Engineer: What surface does this nanobody cover on dermatopontin from the eel Anguilla anguilla?
The target sequence, possibly a single domain, is: MSKINFVVFLIAGLQVAGIEMWQNDYDQRLYYTCSGRDSISMITSKHDNGRGDRVWDFSCKQSFDSFSECFWSPYVNWFDEEFAFSCPSNYIISGMESYHENKYEDRRWKFKCCRVNNY
The starting nanobody is: QVQLQESGGGLVQAGGSLRLSCTYSGQTSGIWFLGWFRQAPGKERETVATIGVRDGDTQYADAVKGRFTISRDNAKDTVYLEMNSLKPEDTAVYYCASFDYTPGGGTTLNWGQGTQVTVSS

Backbone model:
């Protein structure tokens, strides 16, 4: 008996495992936020030379108590501008938003900061 | 440090309007954005609206979209919250805040003392 039927069935039921699951399409808006009390723990990205852009994915891990006070930064860069971003003390990055413009071949970024408990 | 002082809170009937003001002073050159937060009794403080100092970009909580407007008068070092179509659930202490960045010094979130807004049914 072949395992092909189980692999096909599992792939159909677990479409995530066999399919690239990016948070954005090339040249399109990226919007990602961790749920609840989680923070960003992994960033995965792939470039396409023909599109002049990247696709992104993220993982989260639990880093603080649930339902922390959160806010979004403004966009922190203009196109072609170098930037560095940090959340304020007692806040962590738990999401980001970005848009692309073809004429600049670049993205603007803003970040979600959520308060962590001081234990 | 940035000092922030709110004014304009008070009692208003449901459906009414209020305008909150927040004057900021001190070392204001590092401010990235200004915002309004609110805290109802027994609840955590939540973001209401923010405005970017550099680009003027505004953001609103879903609960206030279409009813509240944040704006800034750069000449007066003042940020405003225009609150229209007020509801009893908007009752809270409203805090003005600045999000500051100082290279080498990190980021800081500074708070005003708060102003009470009470919306009666």
């Amino acid at each position: 008996m072949s395992k092909i039927n189980f692999v096909v069935f599992l792939i159909a039921g677990l479409q995530v495992a066999g399919i690239e699951m990016w948070q954005n399409d090339y040249d399109q808006r990226l919007y990602y936020t961790c749920s609840g009390r989680d923070s960003i723990s992994m960033i995965t990205s792939k470039h396409d030379n023909g599109r002049g852009d990247r696709v992104w994915d993220f993982s989260c891990k639990q880093s603080f108590d649930s339902f922390s006070e959160c806010f979004w930064s403004p966009y922190v860069n203009w196109f072609d501008e170098e930037f560095a971003f940090s959340c304020p003390s007692n806040y962590i990055i738990s999401g980001m938003e970005s848009y692309h413009e073809n004429k600049y071949e670049d993205r603007r970024w803003k970040f979600k900061c959520c308060r962590v408990n001081n234990y | 440090q940035v000092q922030l002082q709110e004014s304009g809170g008070g009692l208003v009937q449901a459906g009414g309007s209020l305008r909150l003001s927040c004057t900021y002073s001190g070392q204001t050159s590092g401010i990235w954005f200004l915002g309004w937060f609110r805290q109802a009794p027994g609840k955590e403080r939540e973001t209401v609206a923010t405005i970017g100092v550099r680009d003027g970009d505004t953001q609103y909580a879903d609960a206030v979209k279409g009813r509240f407007t944040i704006s800034r008068d750069n000449a007066k070092d003042t940020v405003y919250l225009e609150m229209n179509s007020l509801k009893p659930e908007d009752t809270a202490v409203y805090y003005c805040a600045s999000f500051d960045y100082t290279p080498g010094g990190g980021t800081t979130l500074n708070w005003g003392q708060g102003t009470q807004v009470t919306v009666s049914s």

Analyst: It covers a patch of strands and loops where the target's Phe71, Pro74, Phe85 and Pro88 offer nonpolar surface, alongside charged Glu69, Glu81 and Arg108. Every structure and outcome here is a computed prediction, with no assay behind it. Numbering is sequential along each chain and follows no antibody scheme.

Engineer: The first step is R54H, in CDR2. How does it fare?

Analyst: It ranks worse than the start, which remains the baseline. Arg54 forms a salt bridge with target Glu81, which a shorter, mostly neutral histidine would probably struggle to keep. The variant cannot be placed reliably, so its contacts are unknown.

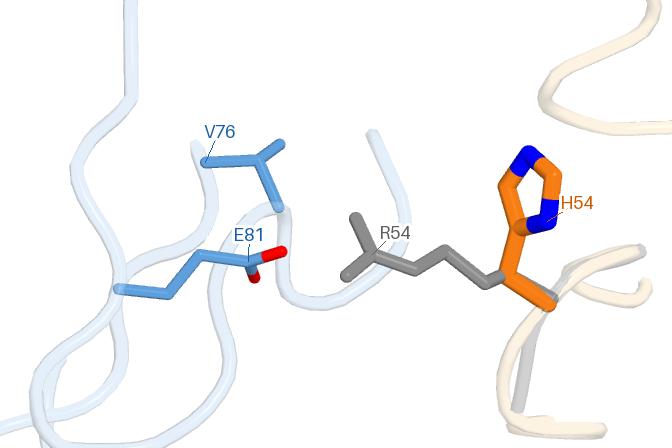
R54H overlaid on the earlier pose near target Val76 and Glu81, with the old side chain gray, the new one orange and target residues blue. Throughout, dashed lines are the polar contacts of just the one model drawn; the discussion ignores those that don't recur across predictions.

Engineer: What about D55V, next door?

Analyst: Predicted affinity is about the same, so the baseline stays. Valine gives up the salt bridge to target Arg108 and only grazes target Trp78. In the shifted pose, binder Asp57 pairs with that arginine instead, which may compensate.

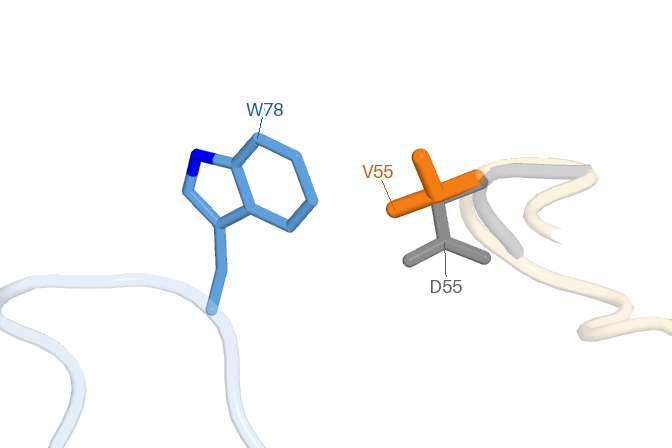
D55V near target Trp78, with the old binder overlaid on the new pose.

Engineer: And L109W, in CDR3?

Analyst: This is a better predicted binder and becomes the baseline. Leucine touches target Phe71, Pro88 and Tyr91. As the pose shifts, tryptophan meets target Phe71, Cys87 and Pro88 and hydrogen-bonds to the Ser86 backbone. Its broad ring carries an NH donor that leucine lacks, a plausible source of the gain.

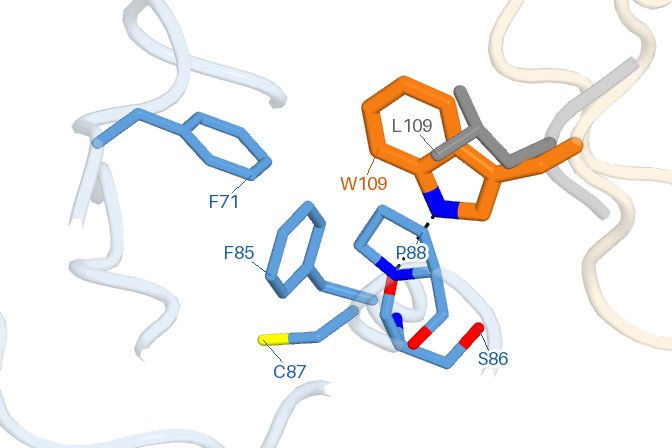
L109W near target Phe71, Ser86 and Pro88, with the old binder overlaid on the new pose.

Engineer: What happens with W32F in CDR1 plus T50V in CDR2?

Analyst: The pair is superior by the score, and both carry forward. Position 32 keeps target Val76 and trades target Phe83 for Trp78. Val50 rests on target Pro74 as threonine does, but has no hydroxyl to bury. Either substitution could be responsible.

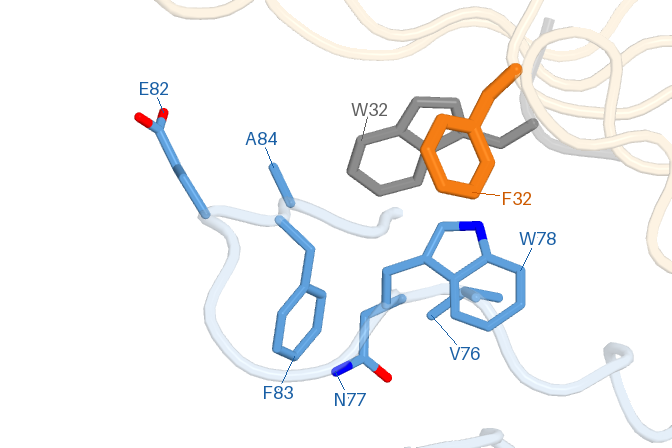
W32F among target Val76, Trp78 and Phe83.

Engineer: How does W109T compare?

Analyst: Predicted affinity is far lower. In the baseline, Trp109 lies against target Phe85 and Pro88 and bonds to the Ser86 backbone. Threonine merely brushes Pro88, and the nanobody sits differently, suggesting that the large ring anchors it.

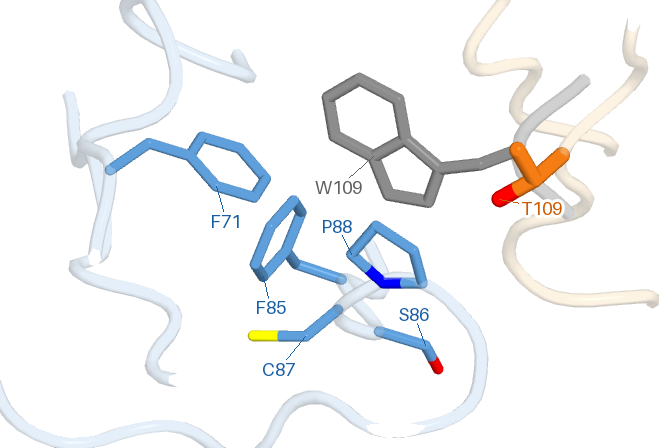
W109T beside target Phe85, Ser86 and Pro88.

Engineer: What does V50F do?

Analyst: It ranks better and joins the baseline. Valine touches only target Pro74, while phenylalanine also reaches target Phe71, probably covering this nonpolar patch more fully. Binder Asp55 gains a salt bridge to target Arg108, and binder Gln59 gains hydrogen bonds to target Lys110 and the Trp72 backbone, although some framework contacts disappear.

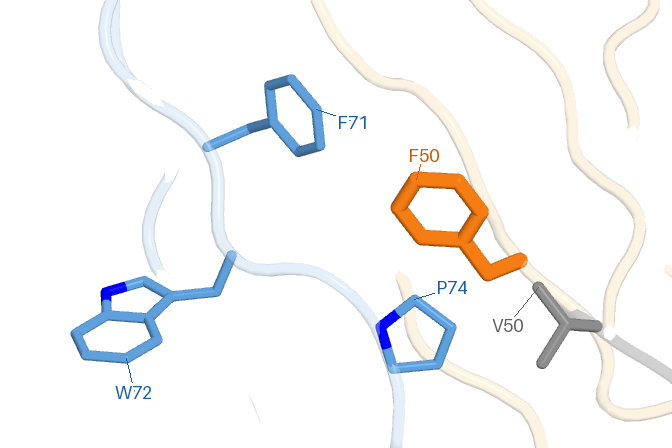
V50F beside target Phe71, Trp72 and Pro74.

Engineer: Suppose R54G and W109I come together.

Analyst: That design is a far poorer predicted binder. Glycine loses arginine's packing against target Trp78 and its bridge to Glu81. Isoleucine keeps target Phe71 and Pro88 but loses Phe85, Cys87 and the Ser86 bond. The pose shifts, and this step cannot divide the cost between the two.

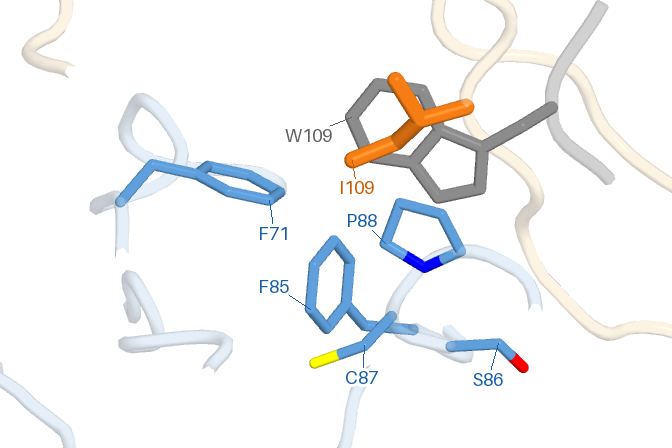
W109I with target Phe71, Phe85, Ser86 and Pro88.

Engineer: And F50L with Q59E, both in CDR2?

Analyst: Together they are predicted to be harmless, with no clear gain, so neither is kept. Leucine still spans target Phe71 and Pro74. Glutamate replaces glutamine's hydrogen bonds with packing against target Trp72 and a salt bridge to Lys110. Both sites seem to retain suitable partners, though opposing effects could be cancelling.

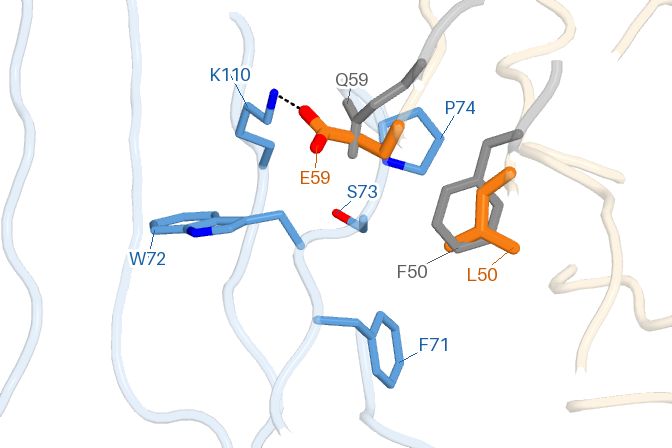
Q59E and F50L near target Phe71, Trp72, Pro74 and Lys110.

Engineer: What about the reversal F32W?

Analyst: It is inferior by the score. Phe32 contacts target Val76 and Asn77, whereas tryptophan contacts Val76 and Phe83, and binder Gln59 loses both hydrogen bonds. The larger ring may seat the neighboring loop less well. Since it changes alone, this shows a preference for phenylalanine in the present baseline.

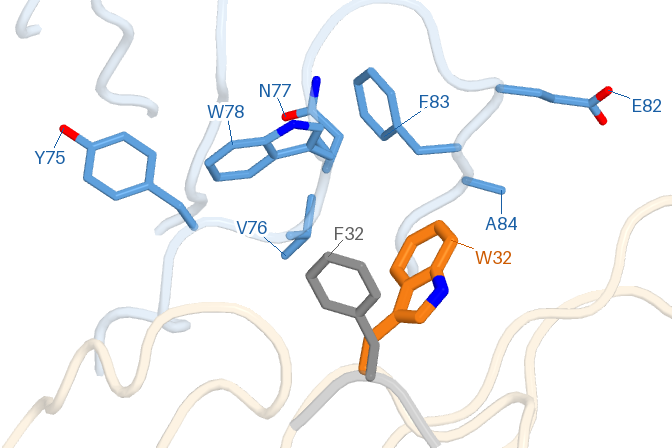
F32W among target Val76, Asn77 and Phe83.

Engineer: How does F50T do alongside Y101W in CDR3?

Analyst: The combination ranks far worse. Threonine keeps target Pro74 but no longer reaches Phe71. Binder Tyr101 lies against target Phe83 and Ala84 and hydrogen-bonds to the backbones of Val76 and Ala84. Tryptophan keeps that packing and adds target Glu82, but makes neither bond. Both substitutions may contribute.

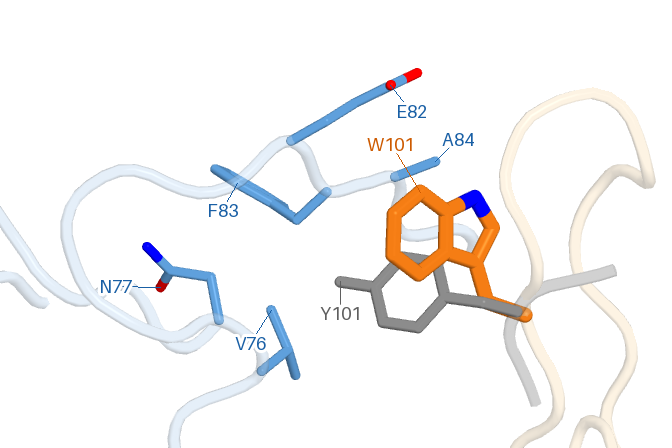
Y101W near target Val76, Glu82, Phe83 and Ala84.

Engineer: What comes of F33N, in CDR1?

Analyst: It is predicted to be harmful. Asparagine retains the contact with target Pro74 and even adds a hydrogen bond to the target's Tyr75 backbone. However, binder Phe50 leaves target Phe71, and binder Gln59 loses its backbone bond. The ring at 33 may help position these other residues.

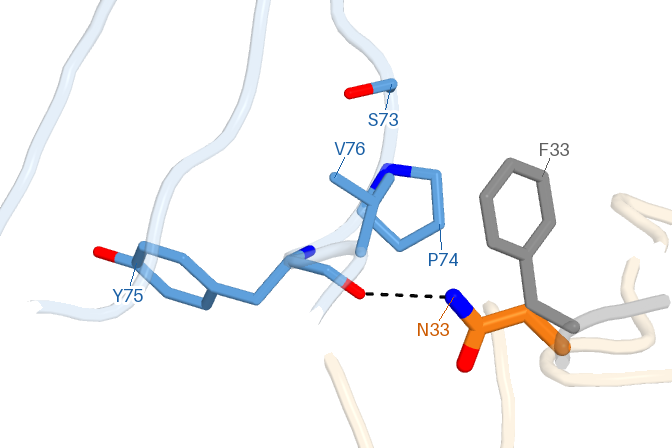
F33N beside target Pro74 and Tyr75.

Engineer: And Y101F together with W109Y?

Analyst: Predicted affinity is much lower. Phe101, lacking the hydroxyl, holds only target Phe83 and makes neither backbone bond. Tyr109 packs against the same four target residues as tryptophan but misses the bond to target Ser86. The pose also shifts. Aromatic packing alone appears insufficient, though the two effects cannot be separated.

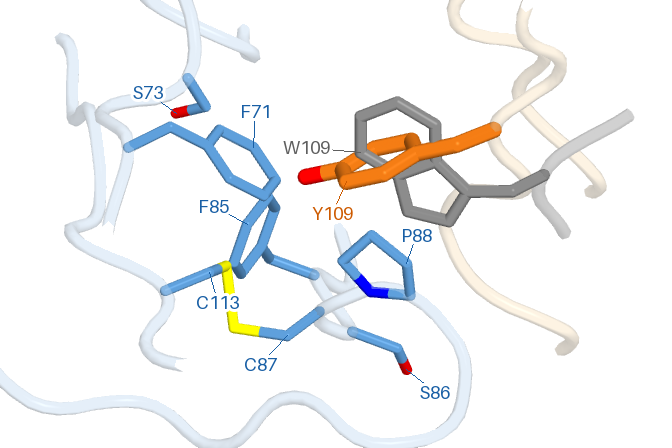
W109Y among target Phe71, Phe85, Ser86, Cys87 and Pro88.

Engineer: Where does R54I with Y101W land?

Analyst: It ranks worse than the baseline. Isoleucine has no lasting contact to replace those with target Trp78 and Glu81, and Trp101 again packs without the backbone bonds. The drop is smaller than when Y101W accompanies F50T, which hints that threonine at 50 adds to that earlier loss.

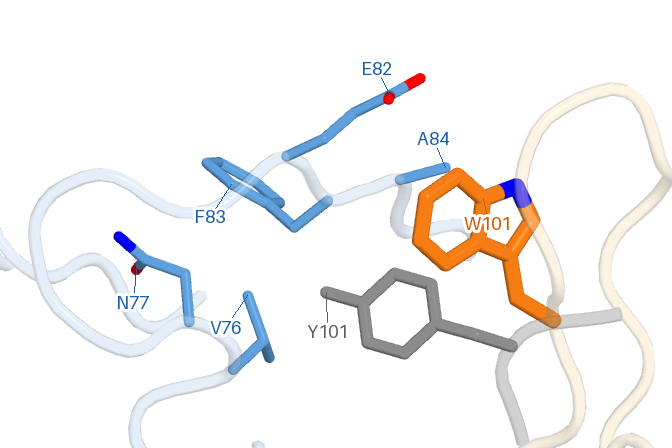
Y101W beside target Val76, Phe83 and Ala84.

Engineer: What is the result for F33L?

Analyst: It is a poorer predicted binder. Leucine touches target Val76 instead of Pro74, the pose shifts, and binder Phe50 again loses target Phe71. With both a polar and a nonpolar replacement falling short, the flat shape of phenylalanine probably matters here.

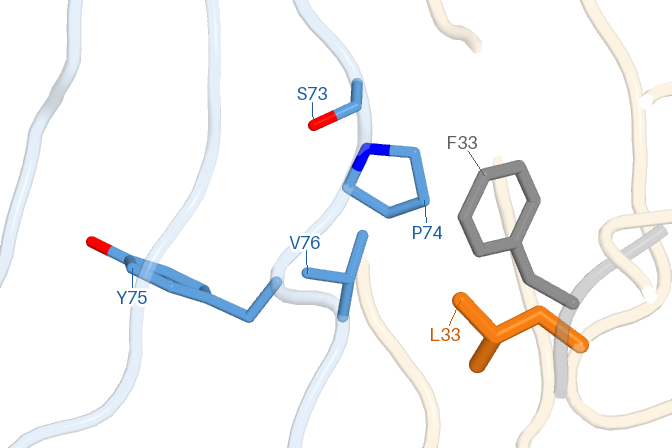
F33L near target Pro74 and Val76.

Engineer: How about Y101V?

Analyst: That substitution is predicted to be very harmful. Valine makes no consistent contact, forfeiting the backbone bonds to target Val76 and Ala84 and the packing against Phe83 and Ala84. It is presumably too short. This step isolates the importance of Tyr101, though it does not distinguish packing from hydrogen bonding.

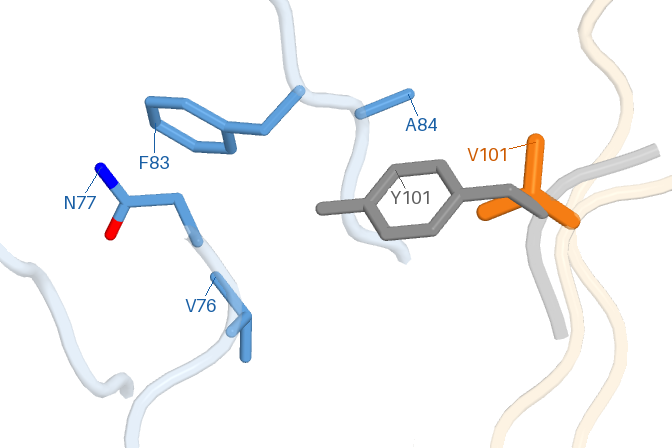
Y101V with target Val76, Phe83 and Ala84.

Engineer: What if Q59F is paired with T107L in CDR3?

Analyst: The pair is inferior by the score. Phe59 exchanges two hydrogen bonds for packing against target Phe71 and Trp72. Leu107 touches target Ala84, Phe85 and Ser86 but lacks threonine's bond to Ser86. The added nonpolar contact apparently fails to repay the lost bonds, at one site or both.

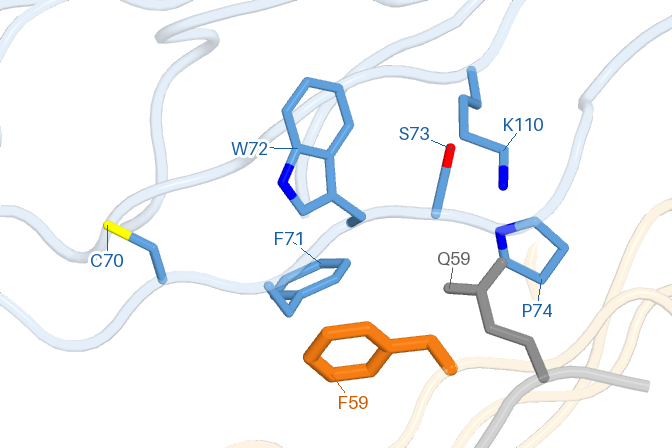
Q59F near target Phe71, Trp72 and Lys110.

Engineer: And W109I by itself?

Analyst: It ranks far worse. Isoleucine again retains only target Phe71 and Pro88, without Phe85, Cys87 or the Ser86 bond, and the pose shifts. This substitution is therefore enough for a large predicted loss even with binder Arg54 present.

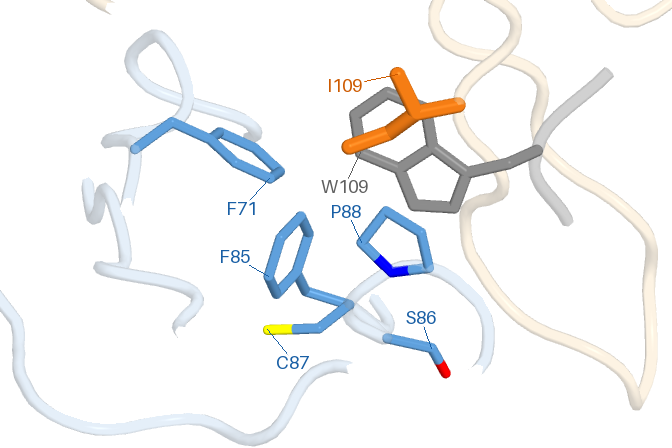
W109I beside target Phe71, Ser86, Cys87 and Pro88.

Engineer: What about W109L, restoring the starting residue?

Analyst: Predicted affinity is far lower, and the baseline stands. Leucine likewise keeps just target Phe71 and Pro88, and its side chain cannot hydrogen-bond. As the pose shifts, binder Phe32 and Phe50 lose contacts too, suggesting that their fit depends on tryptophan at 109.

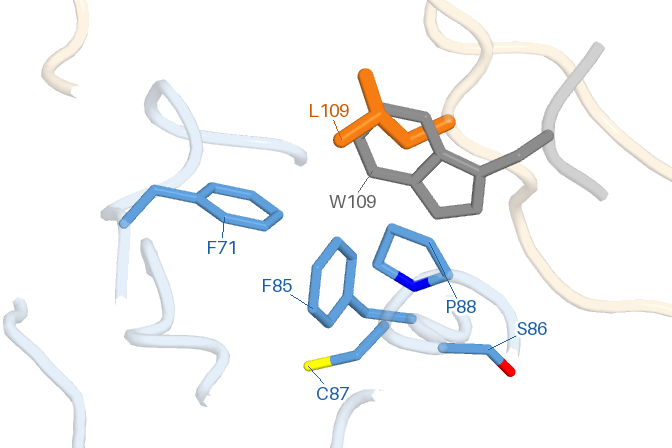
W109L beside target Phe71, Phe85, Ser86 and Pro88.

Engineer: Which design is best overall?

Analyst: The one carrying W32F, T50F (by way of valine) and L109W. It ranks far better than the start, and its interface is predicted with moderate confidence.
Its sequence is: QVQLQESGGGLVQAGGSLRLSCTYSGQTSGIFFLGWFRQAPGKERETVAFIGVRDGDTQYADAVKGRFTISRDNAKDTVYLEMNSLKPEDTAVYYCASFDYTPGGGTTWNWGQGTQVTVSS

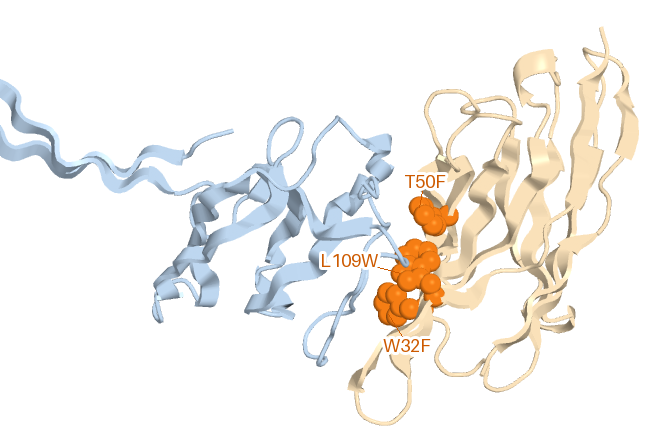
The whole final complex, with the target pale blue, the binder pale orange and side chains that differ from the start as orange spheres.

Engineer: So what does this target want from a binder?

Analyst: The predictions favor CDR3 aromatics that combine packing with hydrogen bonds to the target's backbone. Binder Trp109 covers target Phe71, Phe85, Cys87 and Pro88 while bonding to Ser86, and binder Tyr101 bonds to target Val76 and Ala84. Around them, phenylalanine is preferred at binder positions 32 and 33. Position 50 suits a nonpolar side chain long enough to span target Phe71 and Pro74, either phenylalanine or, at least alongside Q59E, leucine.

Among polar residues, the predictions favor binder Arg54 opposite target Glu81 and, more tentatively, hydrogen-bonding or salt-bridging side chains at 59 and 107. Position 55 tolerates valine in the starting design. They argue against shrinking 101 or 109, removing the ring at 33, enlarging it at 32, or trading hydrogen bonds for extra nonpolar bulk.